Q: The target is acylphosphatase from the Terrabacteria group: MTEKRMRIIIEGRFQGMNFRYHTQQQAKKFGIGGFIRTLSDGRIEIDMQGTDEQIEQMLKWCQEEPHSSNIKTILYRYDEPTERYSDFKVR

The starting minibinder is: MSKEELKKVIEEGFEELLALLPEELRKKSIKAQEELEKKGYLGLAIVLYDPKNGRPMYVIIFDIDSIEDAKEKIKKSKKMVLKSLEENQ

A model of the two together, with the target as the first chain:
């Protein structure tokens, strides 16, 4: 099984929204491990590891969510795999 | 101002950005922009070299809502492209 790591930075307005919990629920549904957190500058960081399919599902979901009007910019890149995540956490 | 005028400004800016990119990044940017447009967004998609590891990094800008906003986002994107190429030299 070949896992890949993706790191995503999201800029937008998330005040009053449970975006992090919605993301966690989607990650659990797709079975992808990692975490989501809010950075000190207010941007959202997602760090996730999984199969190509799991990563594509998360990316598709993230890009579909801008219909809720809260995402302005998404930056994402692959990175070297790290220790396996056993679950997906809100940090 | 009509959505058609905004779309044209974005398309012209996208072509200007593509002209700055090496072929690998150009191909990836075209694919990403097509996916953004297929979803109905008036936005801008571009791929740069990540300064930390030199691998492709995707920058997707959603919800451009005016010609002024488009011009600013295009200008900012050009700066990112040039900085990315400079730092990978």
């Amino acid at each position: 099984m070949t896992e890949k790591r993706m790191r995503i930075i999201i800029e937008g307005r998330f005040q009053g929204m449970n975006f992090r919990y919605h993301t966690q629920q989607q990650a659990k549904k797709f079975g992808i491990g990692g975490f989501i957190r809010t950075l000190s500058d207010g941007r959202i960081e997602i760090d996730m590891q999984g199969t190509d399919e799991q990563i594509e599902q998360m990316l598709k979901w993230c890009q579909e969510e801008p219909h809720s009007s809260n995402i302005k910019t998404i930056l994402y890149r692959y990175d070297e795999p790290t220790e396996r995540y056993s679950d997906f956490k809100v940090r | 101002m009509s959505k058609e005028e905004l779309k044209k400004v974005i398309e012209e800016g996208f072509e200007e950005l593509l002209a700055l990119l090496p072929e690998e990044l150009r191909k990836k940017s075209i694919k990403a922009q097509e996916e953004l447009e297929k979803k109905g967004y008036l936005g801008l998609a571009i791929v740069l070299y990540d300064p930390k590891n030199g691998r492709p990094m995707y920058v997707i800008i959603f919800d451009i809502d005016s010609i002024e906003d488009a011009k600013e986002k295009i200008k900012k994107s050009k700066k990112m492209v040039l900085k990315s190429l400079e730092e990978n030299q």

Where do they meet?

A: The binder's second strand pairs with a target strand, with backbone hydrogen bonds from binder Tyr58, Ile60 and Phe62 to target Tyr76, Ile74 and Lys72, respectively. Nearby, binder Asp50 forms a salt bridge with target Arg77, and binder Arg55 with target Glu80. Every structure and binding effect described here is computed, not measured.

Q: What do Y41K and D69E do together?

A: Binder Tyr41, in a loop, only grazes target Gln63, and Asp69, in the binder's third helix, has no stable partner. The variant outperforms the start in silico and becomes the baseline, the design that further changes build on. Lys41 forms a salt bridge with target Glu65, Glu69 forms one with target Lys72, and the backbones of binder Phe62 and Asp63 gain hydrogen bonds to that lysine. Better charge pairing may explain the gain, though neither change is isolated.

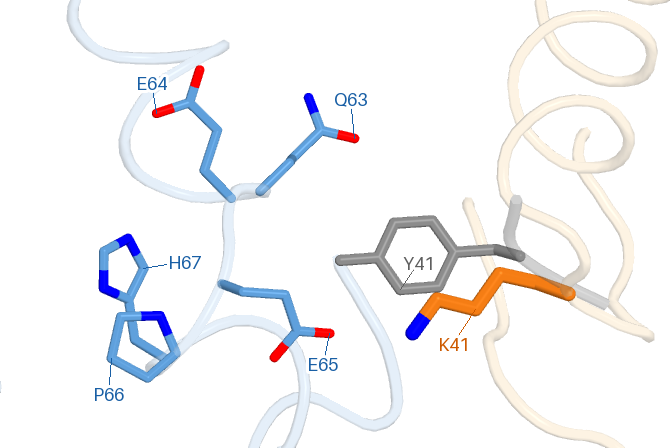
Y41K beside target Gln63 through His67, with the old side chain gray, the new one orange and target residues blue. These views use one predicted model apiece and draw its polar contacts as dashes; some don't hold up in repeat predictions, and the text doesn't count them.

Q: What about Y58F with F62S?

A: On the pairing strand, Tyr58 rests against target Tyr76, and Phe62 against target Ile71, Lys72 and Ile74. This pair ranks worse than the baseline. Phe58 keeps the tyrosine's contacts, whereas Ser62 retains only the backbone pairing. Serine probably leaves a hydrophobic patch uncovered, although the missing hydroxyl at 58 could also matter.

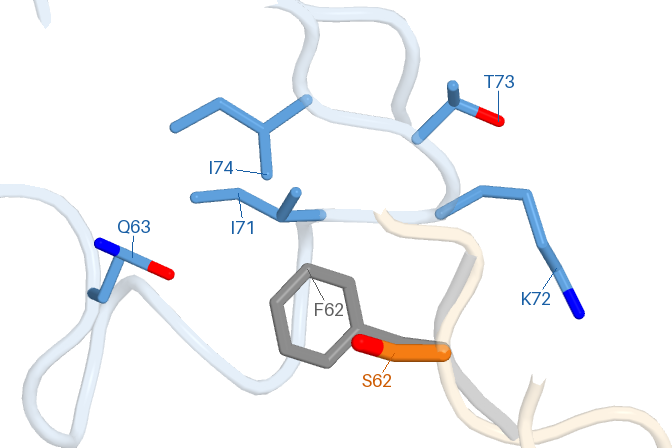
F62S with target Gln63 and Ile71 through Ile74.

Q: And R55Y with M57W, on the same strand?

A: Arg55 lies against target Glu80 and pairs with its charge, while Met57 leans on target Arg77. The predicted effect is strongly negative. Tyr55 contacts target Tyr78, Asp79 and Glu80, hydrogen bonding to the last, and Trp57 spreads over target Ile9 and Leu75 through Arg77. Broader contact is no guarantee of improvement: these bulky rings may be hard to accommodate together.

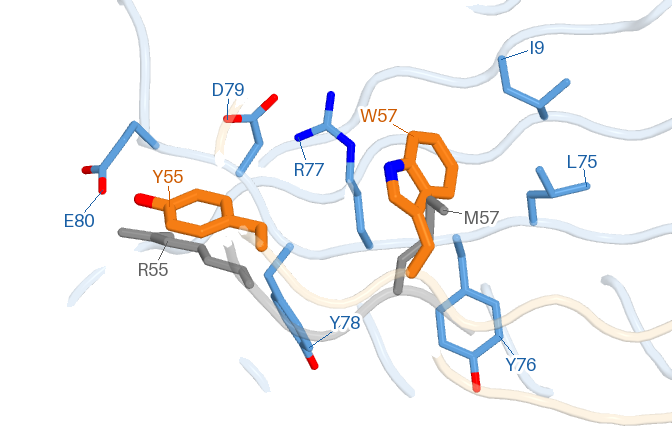
R55Y and M57W with target Ile9 and Leu75 through Glu80.

Q: How do Y58L and F62W fare?

A: Tyr58 and Phe62 supply both packing and backbone pairing, around target Tyr76 and Lys72 respectively. The variant ranks far lower. It cannot be placed reliably on the target, so its contacts are unknown. Removing one ring while enlarging the other may disrupt the strand's fit.

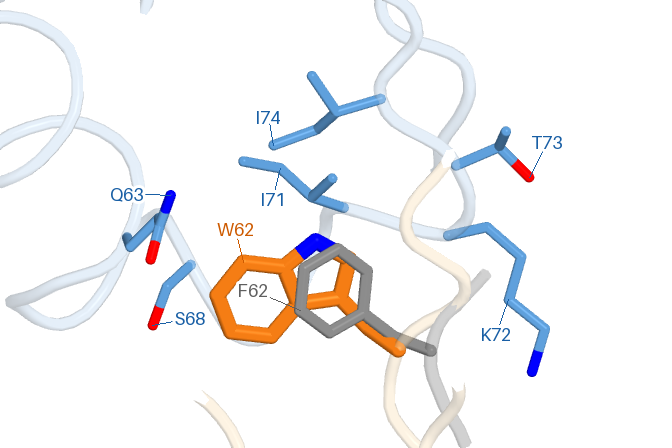
F62W with target Gln63, Ser68 and Ile71 through Ile74.

Q: What happens with I46M and I61W?

A: Ile46, on the binder's first strand, makes no lasting target contact, and Ile61 brushes target Lys72 and Thr73. The combination underperforms in silico. Met46 still has no partner, and Trp61 settles against target Thr73. Elsewhere, binder Arg55 loses its packing, Phe62 loses a hydrogen bond to target Lys72, and binder Lys52 approaches the like-charged target Arg7. The new side chains may shift the binder unfavorably.

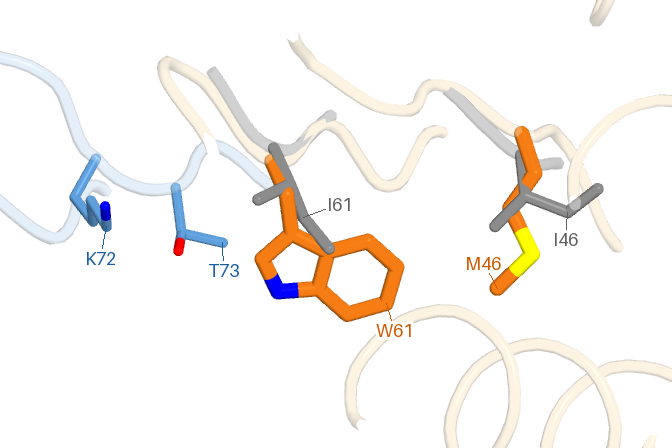
I61W and I46M with target Lys72 and Thr73.

Q: Suppose the changes are I61V and E69D?

A: Ile61 lightly touches target Lys72 and Thr73, and binder Glu69 bridges to that lysine. This variant ranks lower. Val61 touches as lightly, but the shorter Asp69 loses the bridge, and the extra hydrogen bonds from the binder backbone to Lys72 disappear. Binder Lys39 gains a hydrogen bond to target Gln63. These contacts do not establish which change is responsible.

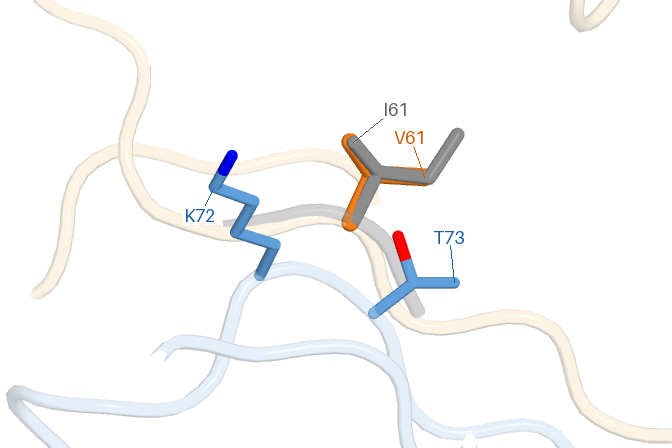
I61V beside target Lys72 and Thr73.

Q: What does D63N do alone?

A: Binder Asp63, in a loop, hydrogen bonds through its backbone to target Lys72. The change is predicted to be tolerated, without a gain, so the baseline stays. Asn63 keeps that bond and adds one to the backbone of target Ser68, apparently of little net value.

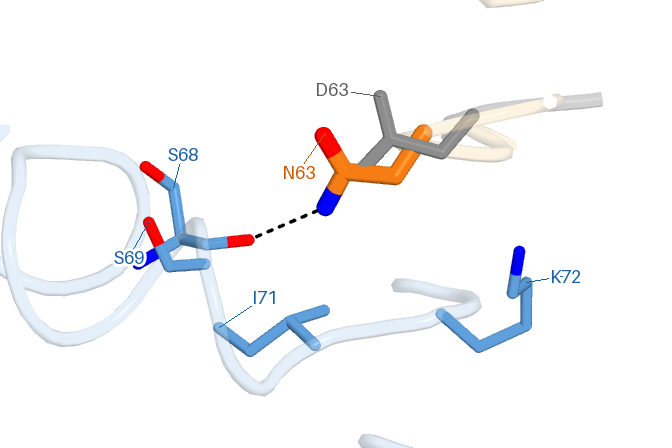
D63N with target Ser68, Ser69, Ile71 and Lys72.

Q: And R55K?

A: Arg55 has both packing and a salt bridge with target Glu80. The variant ranks about level with the baseline. Lys55 preserves the bridge without the packing, suggesting that this packing contributes little.

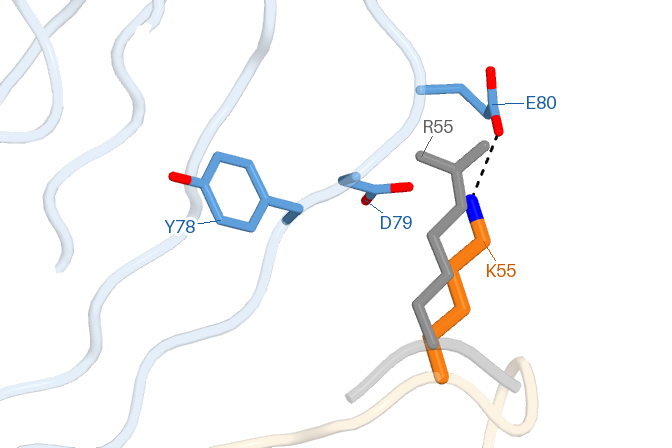
R55K beside target Tyr78, Asp79 and Glu80.

Q: What comes of N53S with I61V?

A: Asn53, in a binder loop, skims target Tyr78 and Asp79, as Ile61 does target Lys72 and Thr73. The predicted effect is neutral. Ser53 just reaches target Arg77 and Asp79, and Val61 keeps the isoleucine's faint contacts. Exchanging one marginal contact for another seems to matter little.

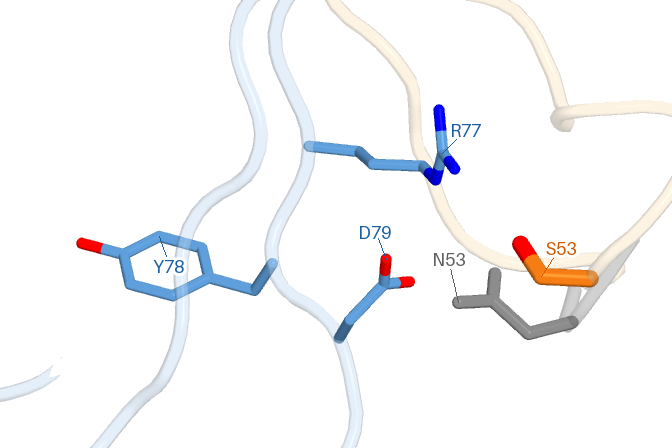
N53S beside target Arg77, Tyr78 and Asp79.

Q: What about N53D?

A: Again the starting point is Asn53, in glancing contact with target Tyr78 and Asp79. This change is predicted to be advantageous and joins the baseline. Asp53 forms a salt bridge with target Arg77, which binder Arg55 now also rests against. The bridge probably outweighs the accompanying costs: binder Asp50 and Val59 lose packing, and binder Asp53, Lys52 and Arg55 sit near like charges on target Asp79, Arg7 and Arg77, respectively.

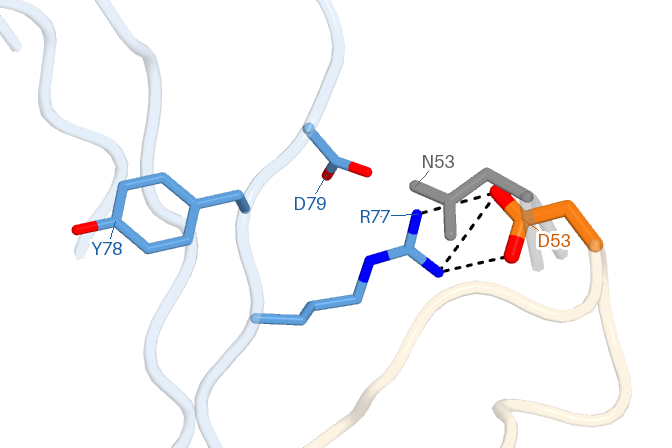
N53D beside target Arg77, Tyr78 and Asp79.

Q: How does A32L with D53N compare?

A: Ala32, in the binder's second helix, has no regular target contact, while Asp53 pairs with target Arg77. The variant ranks about the same and is not kept. Asn53 gives up the bridge, Leu32 grazes target Tyr76, and binder Val59 regains its packing against target Leu75. The leucine may compensate for losing the aspartate.

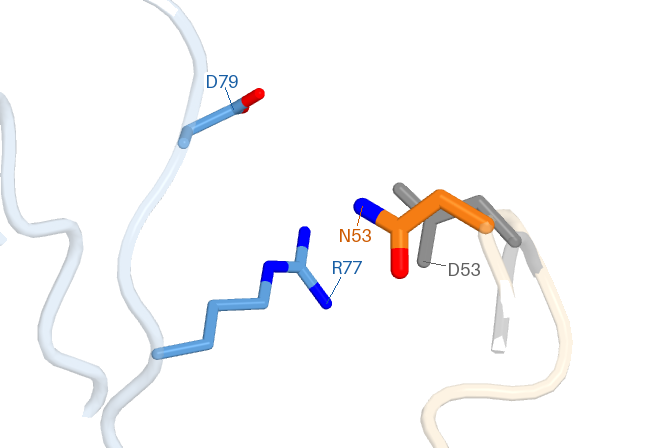
D53N with target Arg77 and Asp79.

Q: And K39N with E69I?

A: Lys39, in the second helix, brushes target Gln63, and binder Glu69 pairs with target Lys72. Together the changes are predicted to be tolerated, with no advantage. Neither new residue holds a target contact, and the extra backbone hydrogen bonds to Lys72 go too. That salt bridge therefore looks dispensable in this baseline.

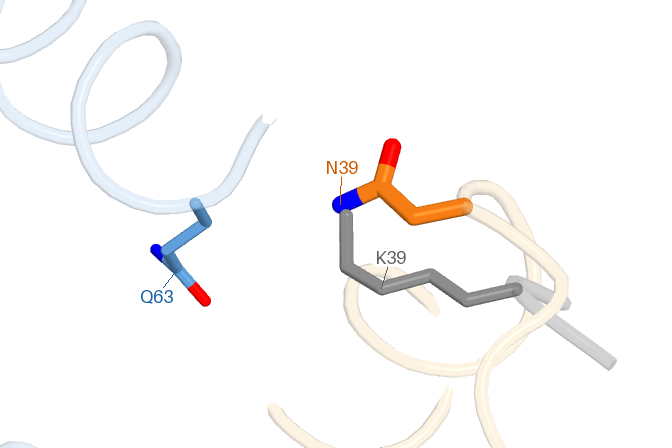
K39N beside target Gln63.

Q: What does E69V do by itself?

A: It replaces the same glutamate that bridges to target Lys72. The variant ranks neither higher nor lower. Val69 has no steady partner, and the extra backbone bonds vanish again. Binder Lys41 gains a hydrogen bond to target Ser68, and binder Asp63 a salt bridge with target Arg13, which may offset any loss.

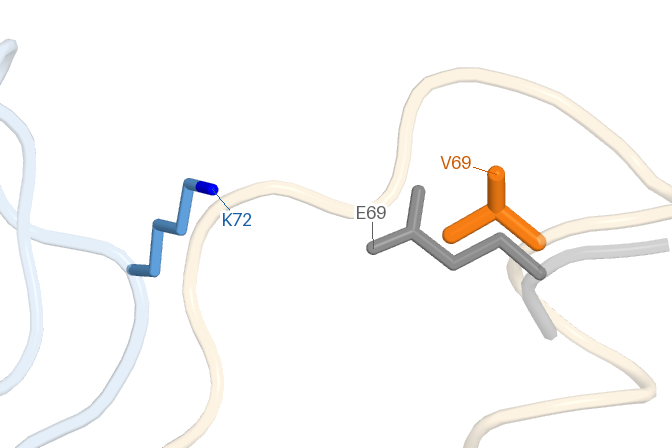
E69V beside target Lys72.

Q: What if A32L and D63N are combined?

A: Ala32 lacks a stable target contact, and binder Asp63 bonds through its backbone to target Lys72. The pair ranks higher, and both changes enter the baseline. Leu32 skims target Tyr76, and Asn63 keeps the backbone bond. Binder Val59 returns to target Leu75, while Met57 leaves target Arg77. These small shifts do not clearly explain the gain. D63N alone is neutral on an earlier baseline, so either the leucine or the combination may matter.

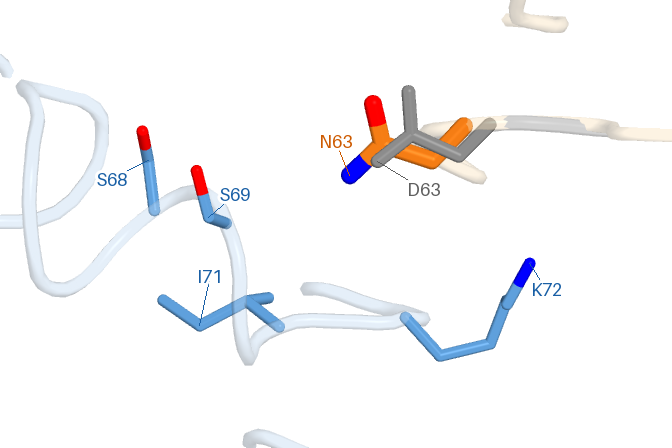
D63N with target Ser68, Ser69, Ile71 and Lys72.

Q: What about reversing a charge with E69R?

A: Binder Glu69 still forms its salt bridge with target Lys72. The predicted effect is negligible. Arg69 finds no lasting partner, and binder Phe62 and Asn63 lose their extra bonds to the lysine. The flexible arginine can presumably stay clear of the like charge.

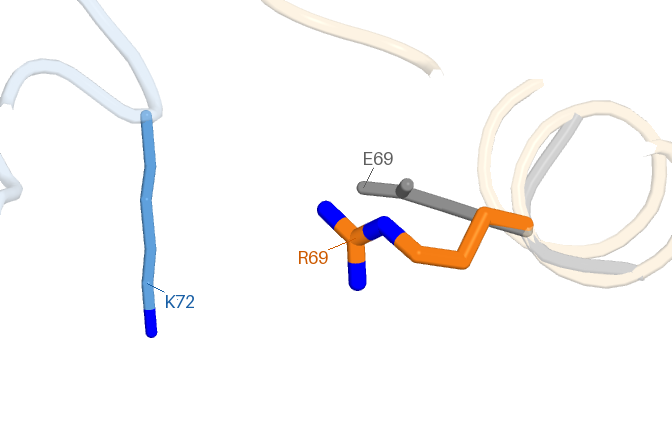
E69R beside target Lys72.

Q: And I61P?

A: Ile61 sits within the pairing strand, only just touching target Lys72 and Thr73. The change is predicted to be damaging. Pro61 makes similarly faint contacts, and binder Asn63 gains bonds to the backbone of target Ser68 and Ser69, but neighboring Phe62 loses a hydrogen bond to target Lys72. Proline lacks an amide hydrogen and restricts the backbone, so it probably distorts the strand.

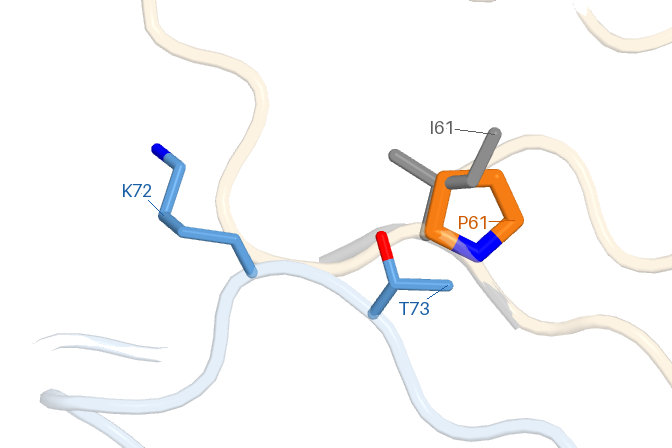
I61P beside target Lys72 and Thr73.

Q: How does R55K fare on this baseline?

A: Here Arg55 lies against target Arg77 and Glu80, close to the like charge of the first and bridged to the second. The ranking is essentially unchanged. Lys55 keeps only the packing against Arg77, so losing an attraction and a repulsion together may roughly balance.

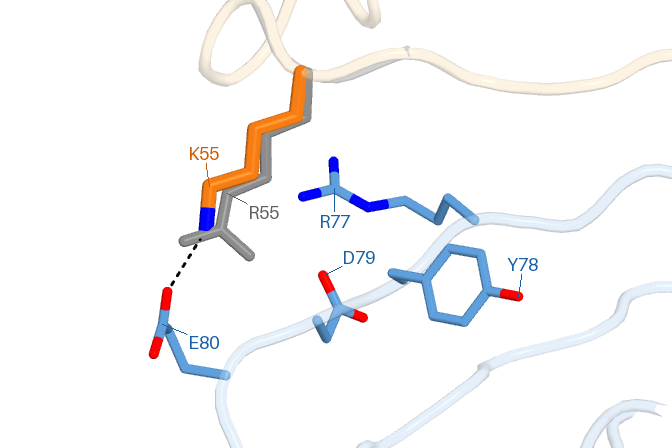
R55K with target Arg77 through Glu80.

Q: What about R55M with I61L?

A: Arg55 contacts target Arg77 and Glu80, and Ile61 grazes target Lys72 and Thr73. The pair is predicted to be tolerated, leaving the baseline in place. Met55 rests on Arg77 and Leu61 on Thr73. Binder Asp65 gains a salt bridge with target Lys72, Phe62 loses a hydrogen bond to it, and binder Asn63 bonds to the backbone of target Ser68. A positive charge at 55 appears optional here.

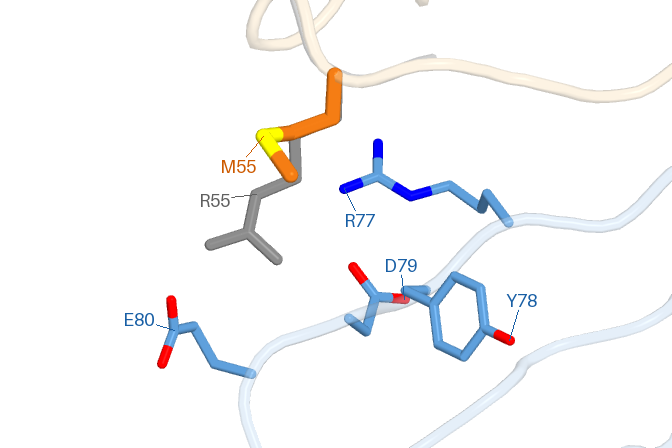
R55M with target Arg77 through Glu80.

Q: And D53N with R55E?

A: Asp53 bridges to target Arg77, while Arg55 lies against that arginine and bridges to target Glu80. The variant underperforms in silico. Asn53 merely brushes target Asp79, and Glu55 holds no contact. Losing both bridges while placing an acid near the target's acidic loop is a plausible cause, though the changes cannot be separated.

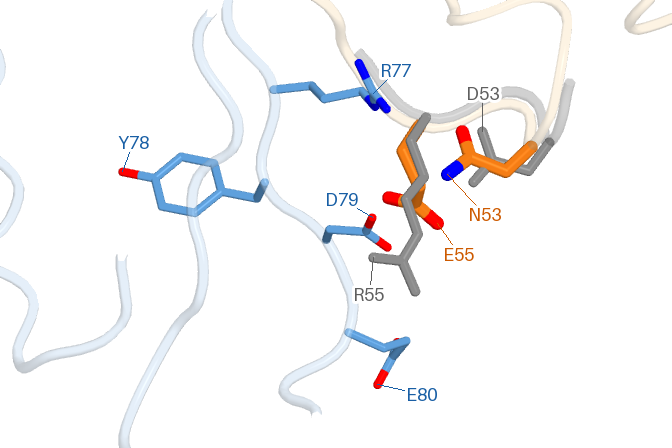
R55E and D53N with target Arg77 through Glu80.

Q: Which design is best overall?

A: The one carrying A32L, Y41K, N53D, D63N and D69E, which ranks far better than the start and has a confidently predicted interface. Its sequence is: MSKEELKKVIEEGFEELLALLPEELRKKSIKLQEELEKKGKLGLAIVLYDPKDGRPMYVIIFNIDSIEEAKEKIKKSKKMVLKSLEENQ

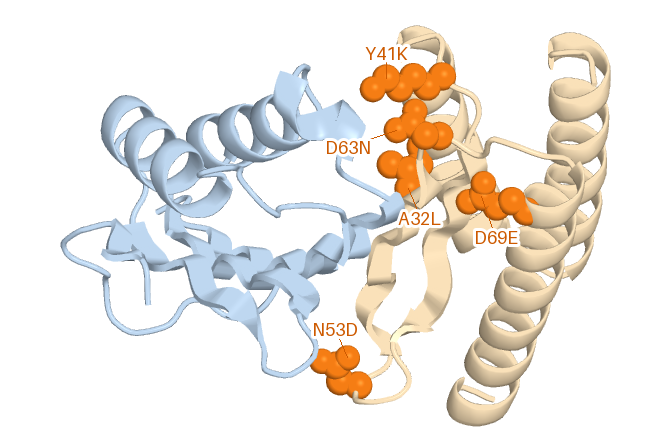
The whole final complex, with the target pale blue, the binder pale orange and side chains that differ from the start as orange spheres.

Q: So what does this target want from a binder?

A: The predictions favor a regular strand that pairs binder positions 58, 60 and 62 with target Tyr76, Ile74 and Lys72. They favor keeping an aromatic ring at 58 against Tyr76, and phenylalanine at 62 over target Ile71 and Ile74. Moderately sized hydrophobic residues, binder Met57 and Val59, cover target Leu75.

Around that strand, they favor complementary charges. The clearest case is binder Asp53, which joins Asp50 at target Arg77. Binder Lys41, facing target Glu65, is supported only as part of a pair, as are Leu32 and Asn63. Binder position 69 accepts glutamate, valine, isoleucine or arginine, although the variant restoring aspartate ranks lower. Position 55 accepts long, flexible side chains such as arginine, lysine or methionine, and position 61 appears suited to aliphatic ones.

The predictions argue against proline in the pairing strand. With less certainty, because the changes come in pairs, they also disfavor serine or tryptophan at 62, bulky rings at 55, 57 and 61, and an acid at 55 combined with the loss of Asp53.